# A nanobody against a GntR family transcriptional regulator

The target is a GntR family transcriptional regulator from Micrococcaceae, possibly one domain of it: MVPPAITTVPSSMTAPPGWPVTRRPRLANGAPVSVDESWLPPHLLPDLLSSDLTGSLYRALGAAGHPVEQAEQTVEAAAASVETAALLGIAPGAPVLLFKRRSFTGTEEPGTPIEYAISTYRSDRYQVSMRLALG

The starting nanobody, numbered sequentially like the target: EVQLVESGGGLVQAGESLRLSCAASGSILSFWRMGWYRQPPGKQREGVAAILYSSYEIYAESVKGRFAISKANAKNTVYLQMNSLRPEDTAVYYCKVTDDDTGYWGQGTQVTVSS

All structures and binding effects described here are computed predictions, not measurements.

## CDR3 and CDR2

Round 1 tries Thr98Asn + Asp100Tyr. The binder's Thr98 rests on target Gly55, while Asp100 contacts target Ser56 and forms salt bridges with Arg24 and Arg26. Is predicted binding lost?

Result: No, it's gained, and both mutations enter the running best. Tyr100 packs on target Arg24 and Arg26 and hydrogen-bonds to Asp36, while Asn98 only grazes the target. Binder Trp32 and Tyr53 gain backbone hydrogen bonds to target Thr22. An aromatic ring may suit the flat arginine tips, though neither mutation is tested alone.

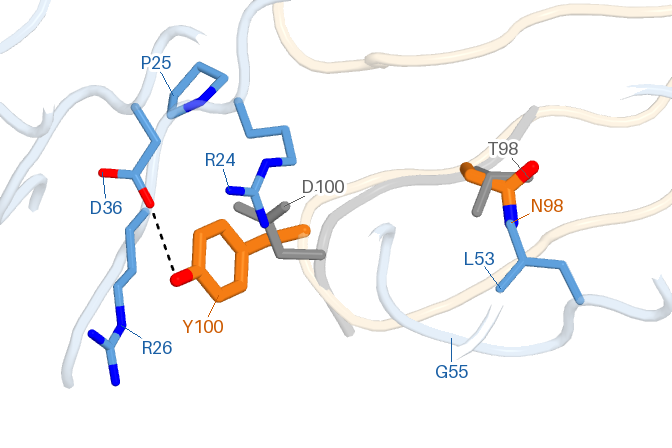
Asp100Tyr + Thr98Asn near target Arg24, Arg26, Asp36 and Gly55, with old side chains gray, new ones orange and target residues blue. Only one of the repeated predictions is pictured each time, with dashes for its possible hydrogen bonds; the text counts only contacts that most of the models share.

Round 2 tries Leu52Ile + Gly103Tyr. Binder Leu52 touches target Thr22 and Leu45, and Gly103 shares a backbone hydrogen bond with target Thr54. Is modelled binding better or worse than in the running best?

Result: Worse. Ile52 meets target Leu48 instead, Tyr103 trades the hydrogen bond for packing, and binder Trp32 leaves target Thr22 and Arg24. Either change could be unsettling the tryptophan.

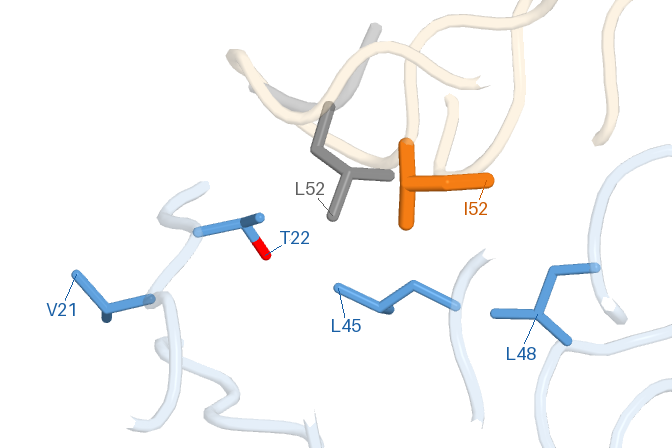
Leu52Ile beside target Thr22, Leu45 and Leu48.

Round 3 tries Tyr53Arg + Lys96Trp. Binder Tyr53 packs and hydrogen-bonds with target Thr22 and Arg23, and Lys96 bonds to target Leu53's backbone. Would these mutations be expected to impair recognition?

Result: Yes, predicted recognition is severely impaired. Arg53 lies on target Trp19, close to the like-charged Arg23, and Trp96 touches target Leu53 without the hydrogen bond. Repulsion and the missing bond may both contribute.

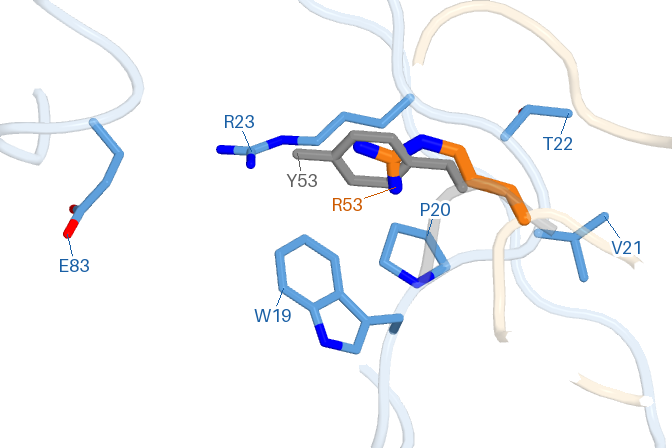
Tyr53Arg among target Trp19, Thr22 and Arg23.

Round 4 tries Asp99Arg. Binder Asp99 only brushes target Gly55. Is binding lost in the model?

Result: Yes, it declines steeply. Arg99 finds no stable partner, the binder shifts, and its Trp32 leaves target Thr22 and Leu57. Asp99's slight contact doesn't explain this, though added positive charge may be unwelcome facing an arginine-rich surface.

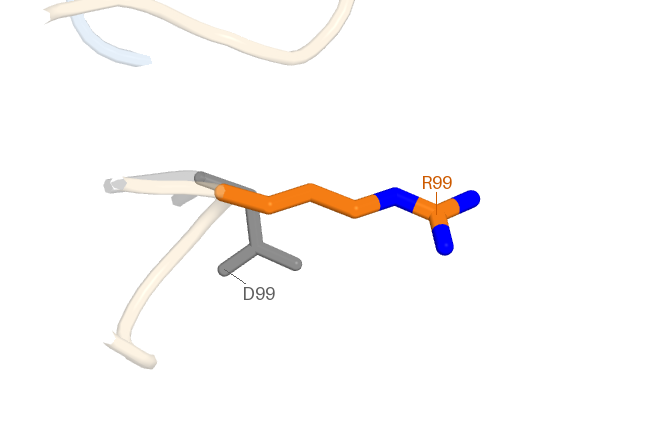
Asp99Arg, with no target residue near enough to be drawn.

## Aromatic side chains and their neighbors

Round 5 tries Tyr56Arg + Tyr100Phe. Binder Tyr56 lies on target Pro20 and Leu45, and Tyr100 engages target Arg24, Arg26 and Asp36. Does the prediction come out better or worse than the running best?

Result: Far worse, with no reliable binding arrangement. Arginine brings charge to a nonpolar patch, and phenylalanine lacks the hydroxyl that can bond to target Asp36. Either could be responsible.

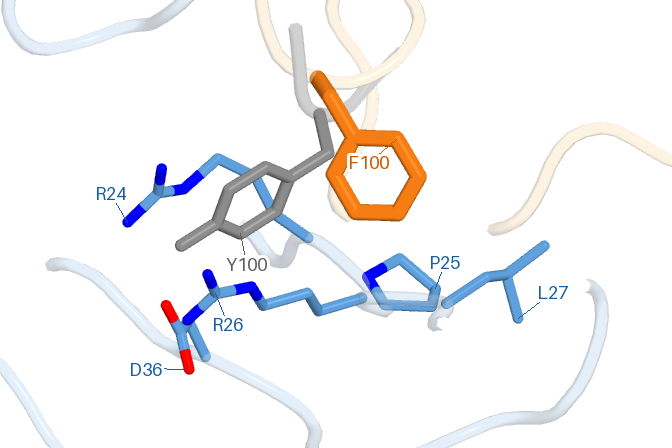
Tyr100Phe, overlaid on the running best, near target Arg24, Arg26 and Asp36.

Round 6 tries Trp32Ile. Binder Trp32 packs against target Thr22, Arg24, Ser56, Leu57 and Ala60, and its backbone bonds to Thr22. True or false: this mutation impairs predicted recognition.

Result: True, and drastically, as the binder can no longer be placed with confidence. Isoleucine is hydrophobic too, but probably too small to span the target's strand and helix as the broad indole ring does.

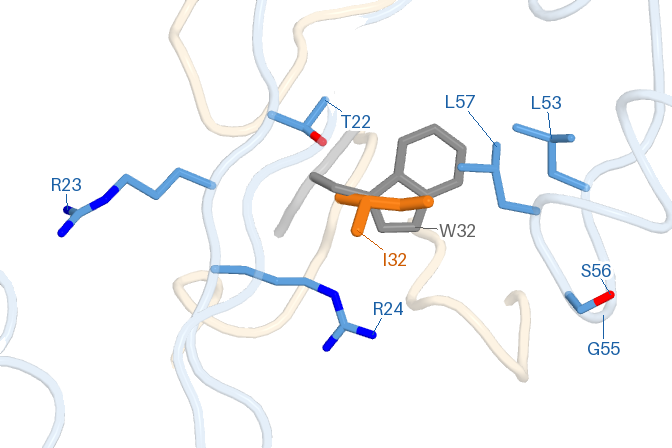
Trp32Ile amid target Thr22, Arg24, Ser56 and Leu57.

Round 7 tries Ser54Asp + Lys96Phe. Binder Ser54 and Lys96 touch target Val21 and Leu53 respectively, hydrogen-bonding to their backbones. Is binding expected to fall?

Result: Yes, predicted binding declines. Asp54 bonds backbone to backbone with target Arg23 instead, Phe96 merely packs on target Leu53, and binder Trp32 loses target Thr22 and Arg24. Like tryptophan, phenylalanine cannot supply lysine's hydrogen bond, which may be part of the cost.

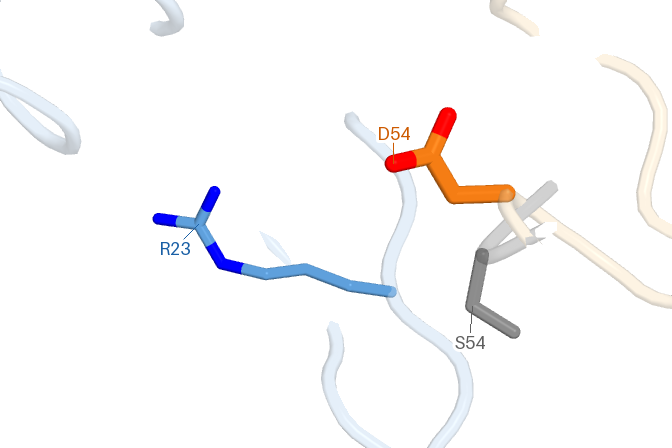
Ser54Asp next to target Arg23.

Round 8 tries Tyr56Glu + Asp101Tyr. Binder Tyr56 covers target Pro20 and Leu45, while Asp101 skims target Thr54 to Ser56. Does this leave modelled binding better or worse?

Result: Worse. Glu56 keeps target Pro20 and bonds to Val21's backbone but gives up Leu45, and Tyr101 makes only glancing contact. Binder Trp32 and Tyr53 stop packing on target Thr22. Together with round 5, this suggests that charge is a poor substitute for the ring at 56, although both changes came paired with others.

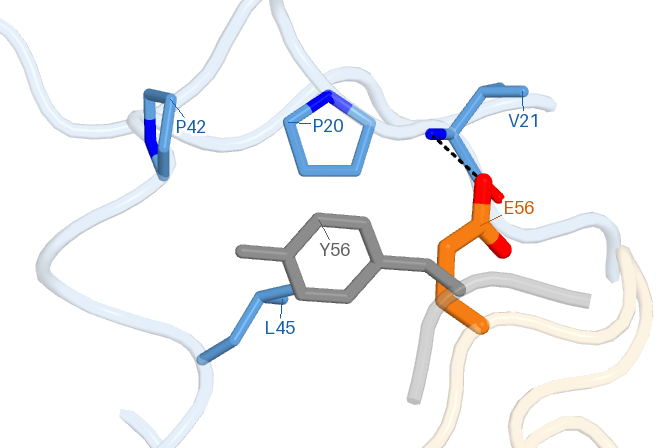
Tyr56Glu near target Pro20, Val21 and Leu45.

## CDR2 along the target's strand and helix

Round 9 tries Ile58Ala. Binder Ile58 sits against target Leu45 and Leu49. Suppose someone says that this impairs recognition: does the prediction agree?

Result: It does. Ala58 scarcely reaches target Leu49, and new packing there by binder Ala50 does not compensate. These leucines seem to need a larger hydrophobic partner.

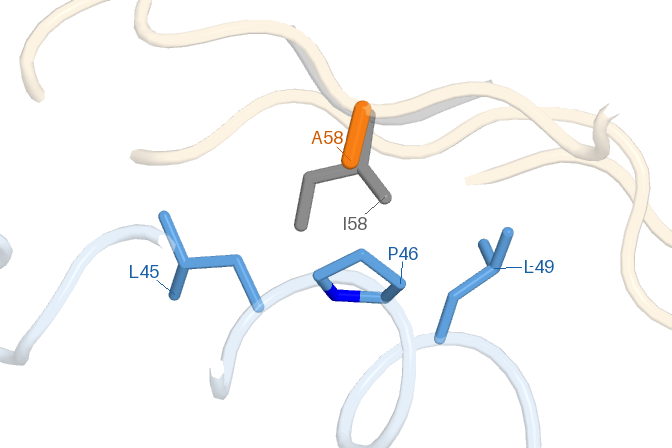
Ile58Ala facing target Leu45, Pro46 and Leu49.

Round 10 tries Leu52Phe + Ser54Asp. Binder Leu52 touches target Thr22 and Leu45, and Ser54 bonds to target Val21. Is predicted binding lost?

Result: Yes, it weakens. Phe52 adds target Leu48 to its partners and Asp54 keeps the Val21 bond, but binder Trp32 and Tyr53 lose their backbone bonds to target Thr22. The extra bulk may push the loops off that strand, though Asp54 could also be the cause.

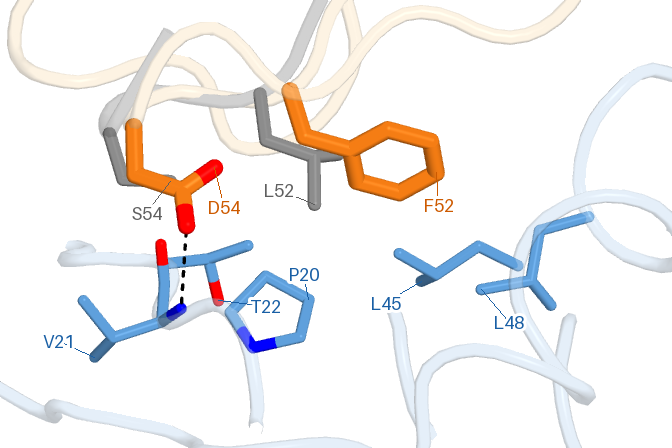
Leu52Phe + Ser54Asp near target Pro20, Val21, Thr22, Leu45 and Leu48.

Round 11 tries Leu52Pro alone, replacing the same binder leucine that lies on target Thr22 and Leu45. Is computed binding better or worse than in the running best?

Result: Far worse, and the model finds no convincing complex. Proline restricts the backbone and lacks an amide hydrogen, so it may distort CDR2. With the isoleucine and phenylalanine variants, this suggests that shape matters here beyond hydrophobicity.

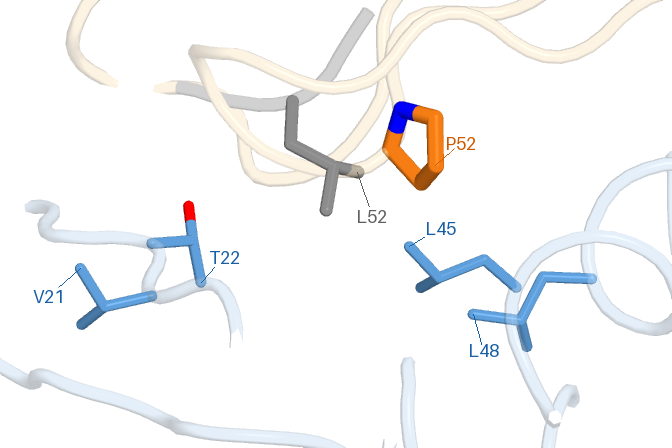
Leu52Pro beside target Thr22, Leu45 and Leu48.

Round 12 tries Leu29Ser + Tyr53Ser. Binder Leu29 grazes target Arg23 and Pro25, and Tyr53 packs and bonds with target Thr22 and Arg23. True or false: recognition is expected to suffer.

Result: False; predicted recognition improves, and both mutations are carried forward. Ser53 keeps the backbone bond to target Thr22 and adds hydrogen bonds to Thr22 and Arg23's backbone. Ser29 has no lasting contact. A small, neutral hydroxyl may fit this strand better than tyrosine or arginine, but Ser29 could share the credit.

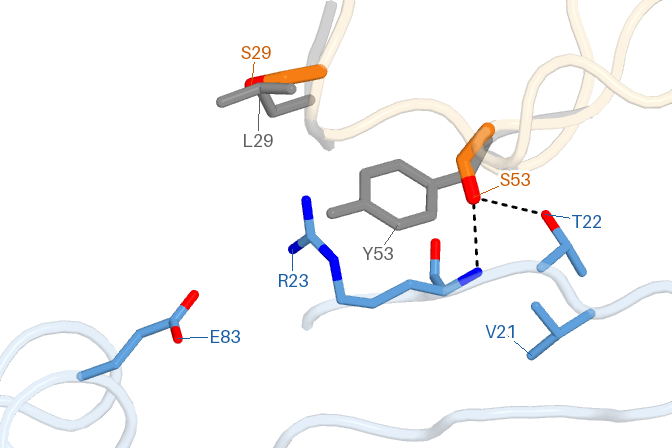
Tyr53Ser + Leu29Ser, with target Val21, Thr22 and Arg23.

## Near the target's leucines and arginines

Round 13 tries Ala50Pro + Tyr100Trp. Binder Ala50 lightly touches target Leu49, while Tyr100 packs on target Arg24, Arg26 and Asp36 and bonds to the last. Is modelled binding lost?

Result: Yes, it drops sharply, leaving no dependable placement. Proline may disrupt the strand entering CDR2, or tryptophan may fit poorly where tyrosine reached target Asp36.

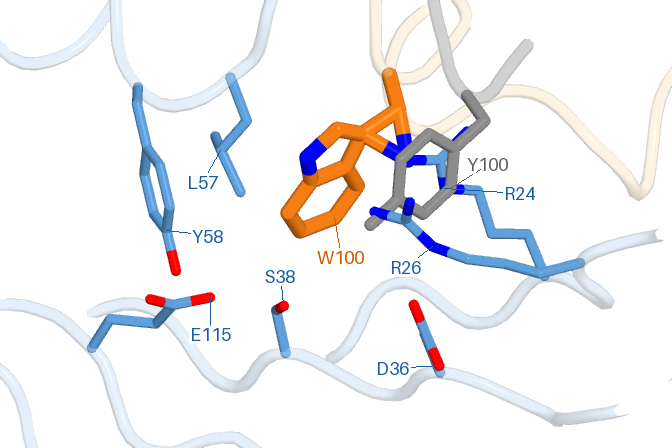
Tyr100Trp near target Arg24, Arg26 and Asp36.

Round 14 tries Arg33Ile. Binder Arg33 hydrogen-bonds to target Leu48's backbone. Does this leave predicted binding better or worse?

Result: Better, so Ile33 joins the running best. It packs on target Leu53. In the binder's framework, Tyr37 gains a bond to target Ser51's backbone and Arg45 a salt bridge to target Asp52, although binder Trp32 loses its bond to target Gly55. A compact nonpolar side chain probably suits this leucine-rich spot and lets the framework settle closer.

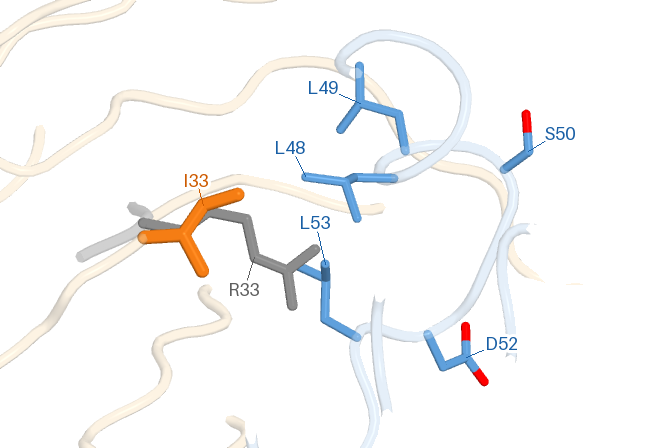
Arg33Ile among target Leu48, Leu49, Asp52 and Leu53.

Round 15 tries Ala50Ile + Tyr100Glu. Binder Ala50 just reaches target Leu49, and Tyr100 engages target Arg24, Arg26 and Asp36. True or false: these mutations impair computed recognition.

Result: True. Ile50 packs on target Leu48 and Leu49, and Glu100 forms salt bridges with both arginines, but the Asp36 bond is gone and binder Tyr37 stops packing on target Asp52. As in round 1, tyrosine appears preferable to an acid, though crowding by Ile50 is also possible.

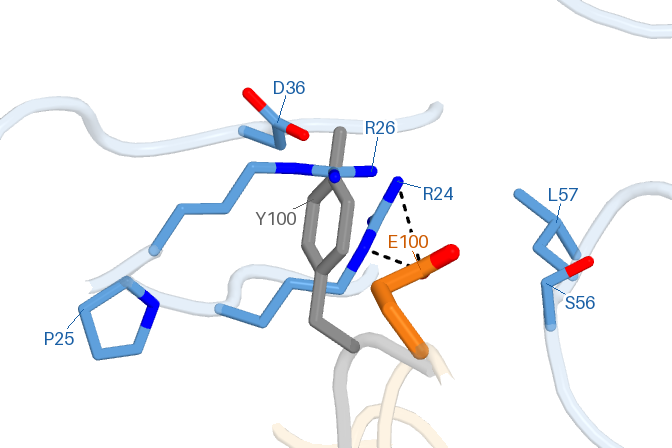
Tyr100Glu near target Arg24, Arg26 and Asp36.

## What this target wants

The best design overall comes from round 14. It carries Leu29Ser + Arg33Ile + Tyr53Ser + Thr98Asn + Asp100Tyr, has a confidently modelled interface and is predicted to bind far better than the start.

Its sequence: EVQLVESGGGLVQAGESLRLSCAASGSISSFWIMGWYRQPPGKQREGVAAILSSSYEIYAESVKGRFAISKANAKNTVYLQMNSLRPEDTAVYYCKVNDYDTGYWGQGTQVTVSS

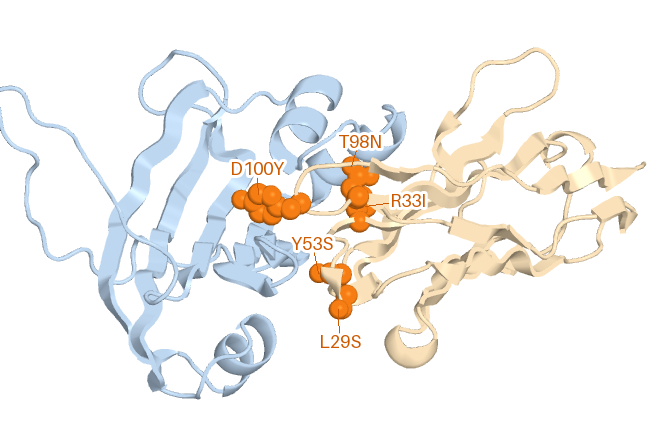
The whole final complex, with the target pale blue, the binder pale orange and changed side chains as orange spheres.

The predictions favor a broad aromatic anchor, binder Trp32, between the target's Thr22–Arg24 strand and Leu57 and Ala60. They also favor nonpolar cover from binder Ile33 on target Leu53, Leu52 on target Thr22, Tyr56 on target Pro20 and Leu45, and Ile58 on target Leu45 and Leu49.

Among polar contacts, they favor small serines at binder 53 and 54 bonding along target Val21 to Arg23, and Tyr100 lying on target Arg24 and Arg26 while bonding to Asp36. Binder Tyr37, Arg45, Lys96 and Asn98 hold the target's Ser51–Gly55 loop through backbone-directed hydrogen bonds and a salt bridge.

Single mutations argue against shrinking binder Trp32 or Ile58, proline at 52 and arginine at 99. Paired mutations caution, less firmly, against charge at 53, 54 or 56, aromatics at 96, and replacing Ala50 or Tyr100. Extra packing or salt bridges do not by themselves improve predicted binding, and several weaker designs loosen Trp32's hold on target Thr22.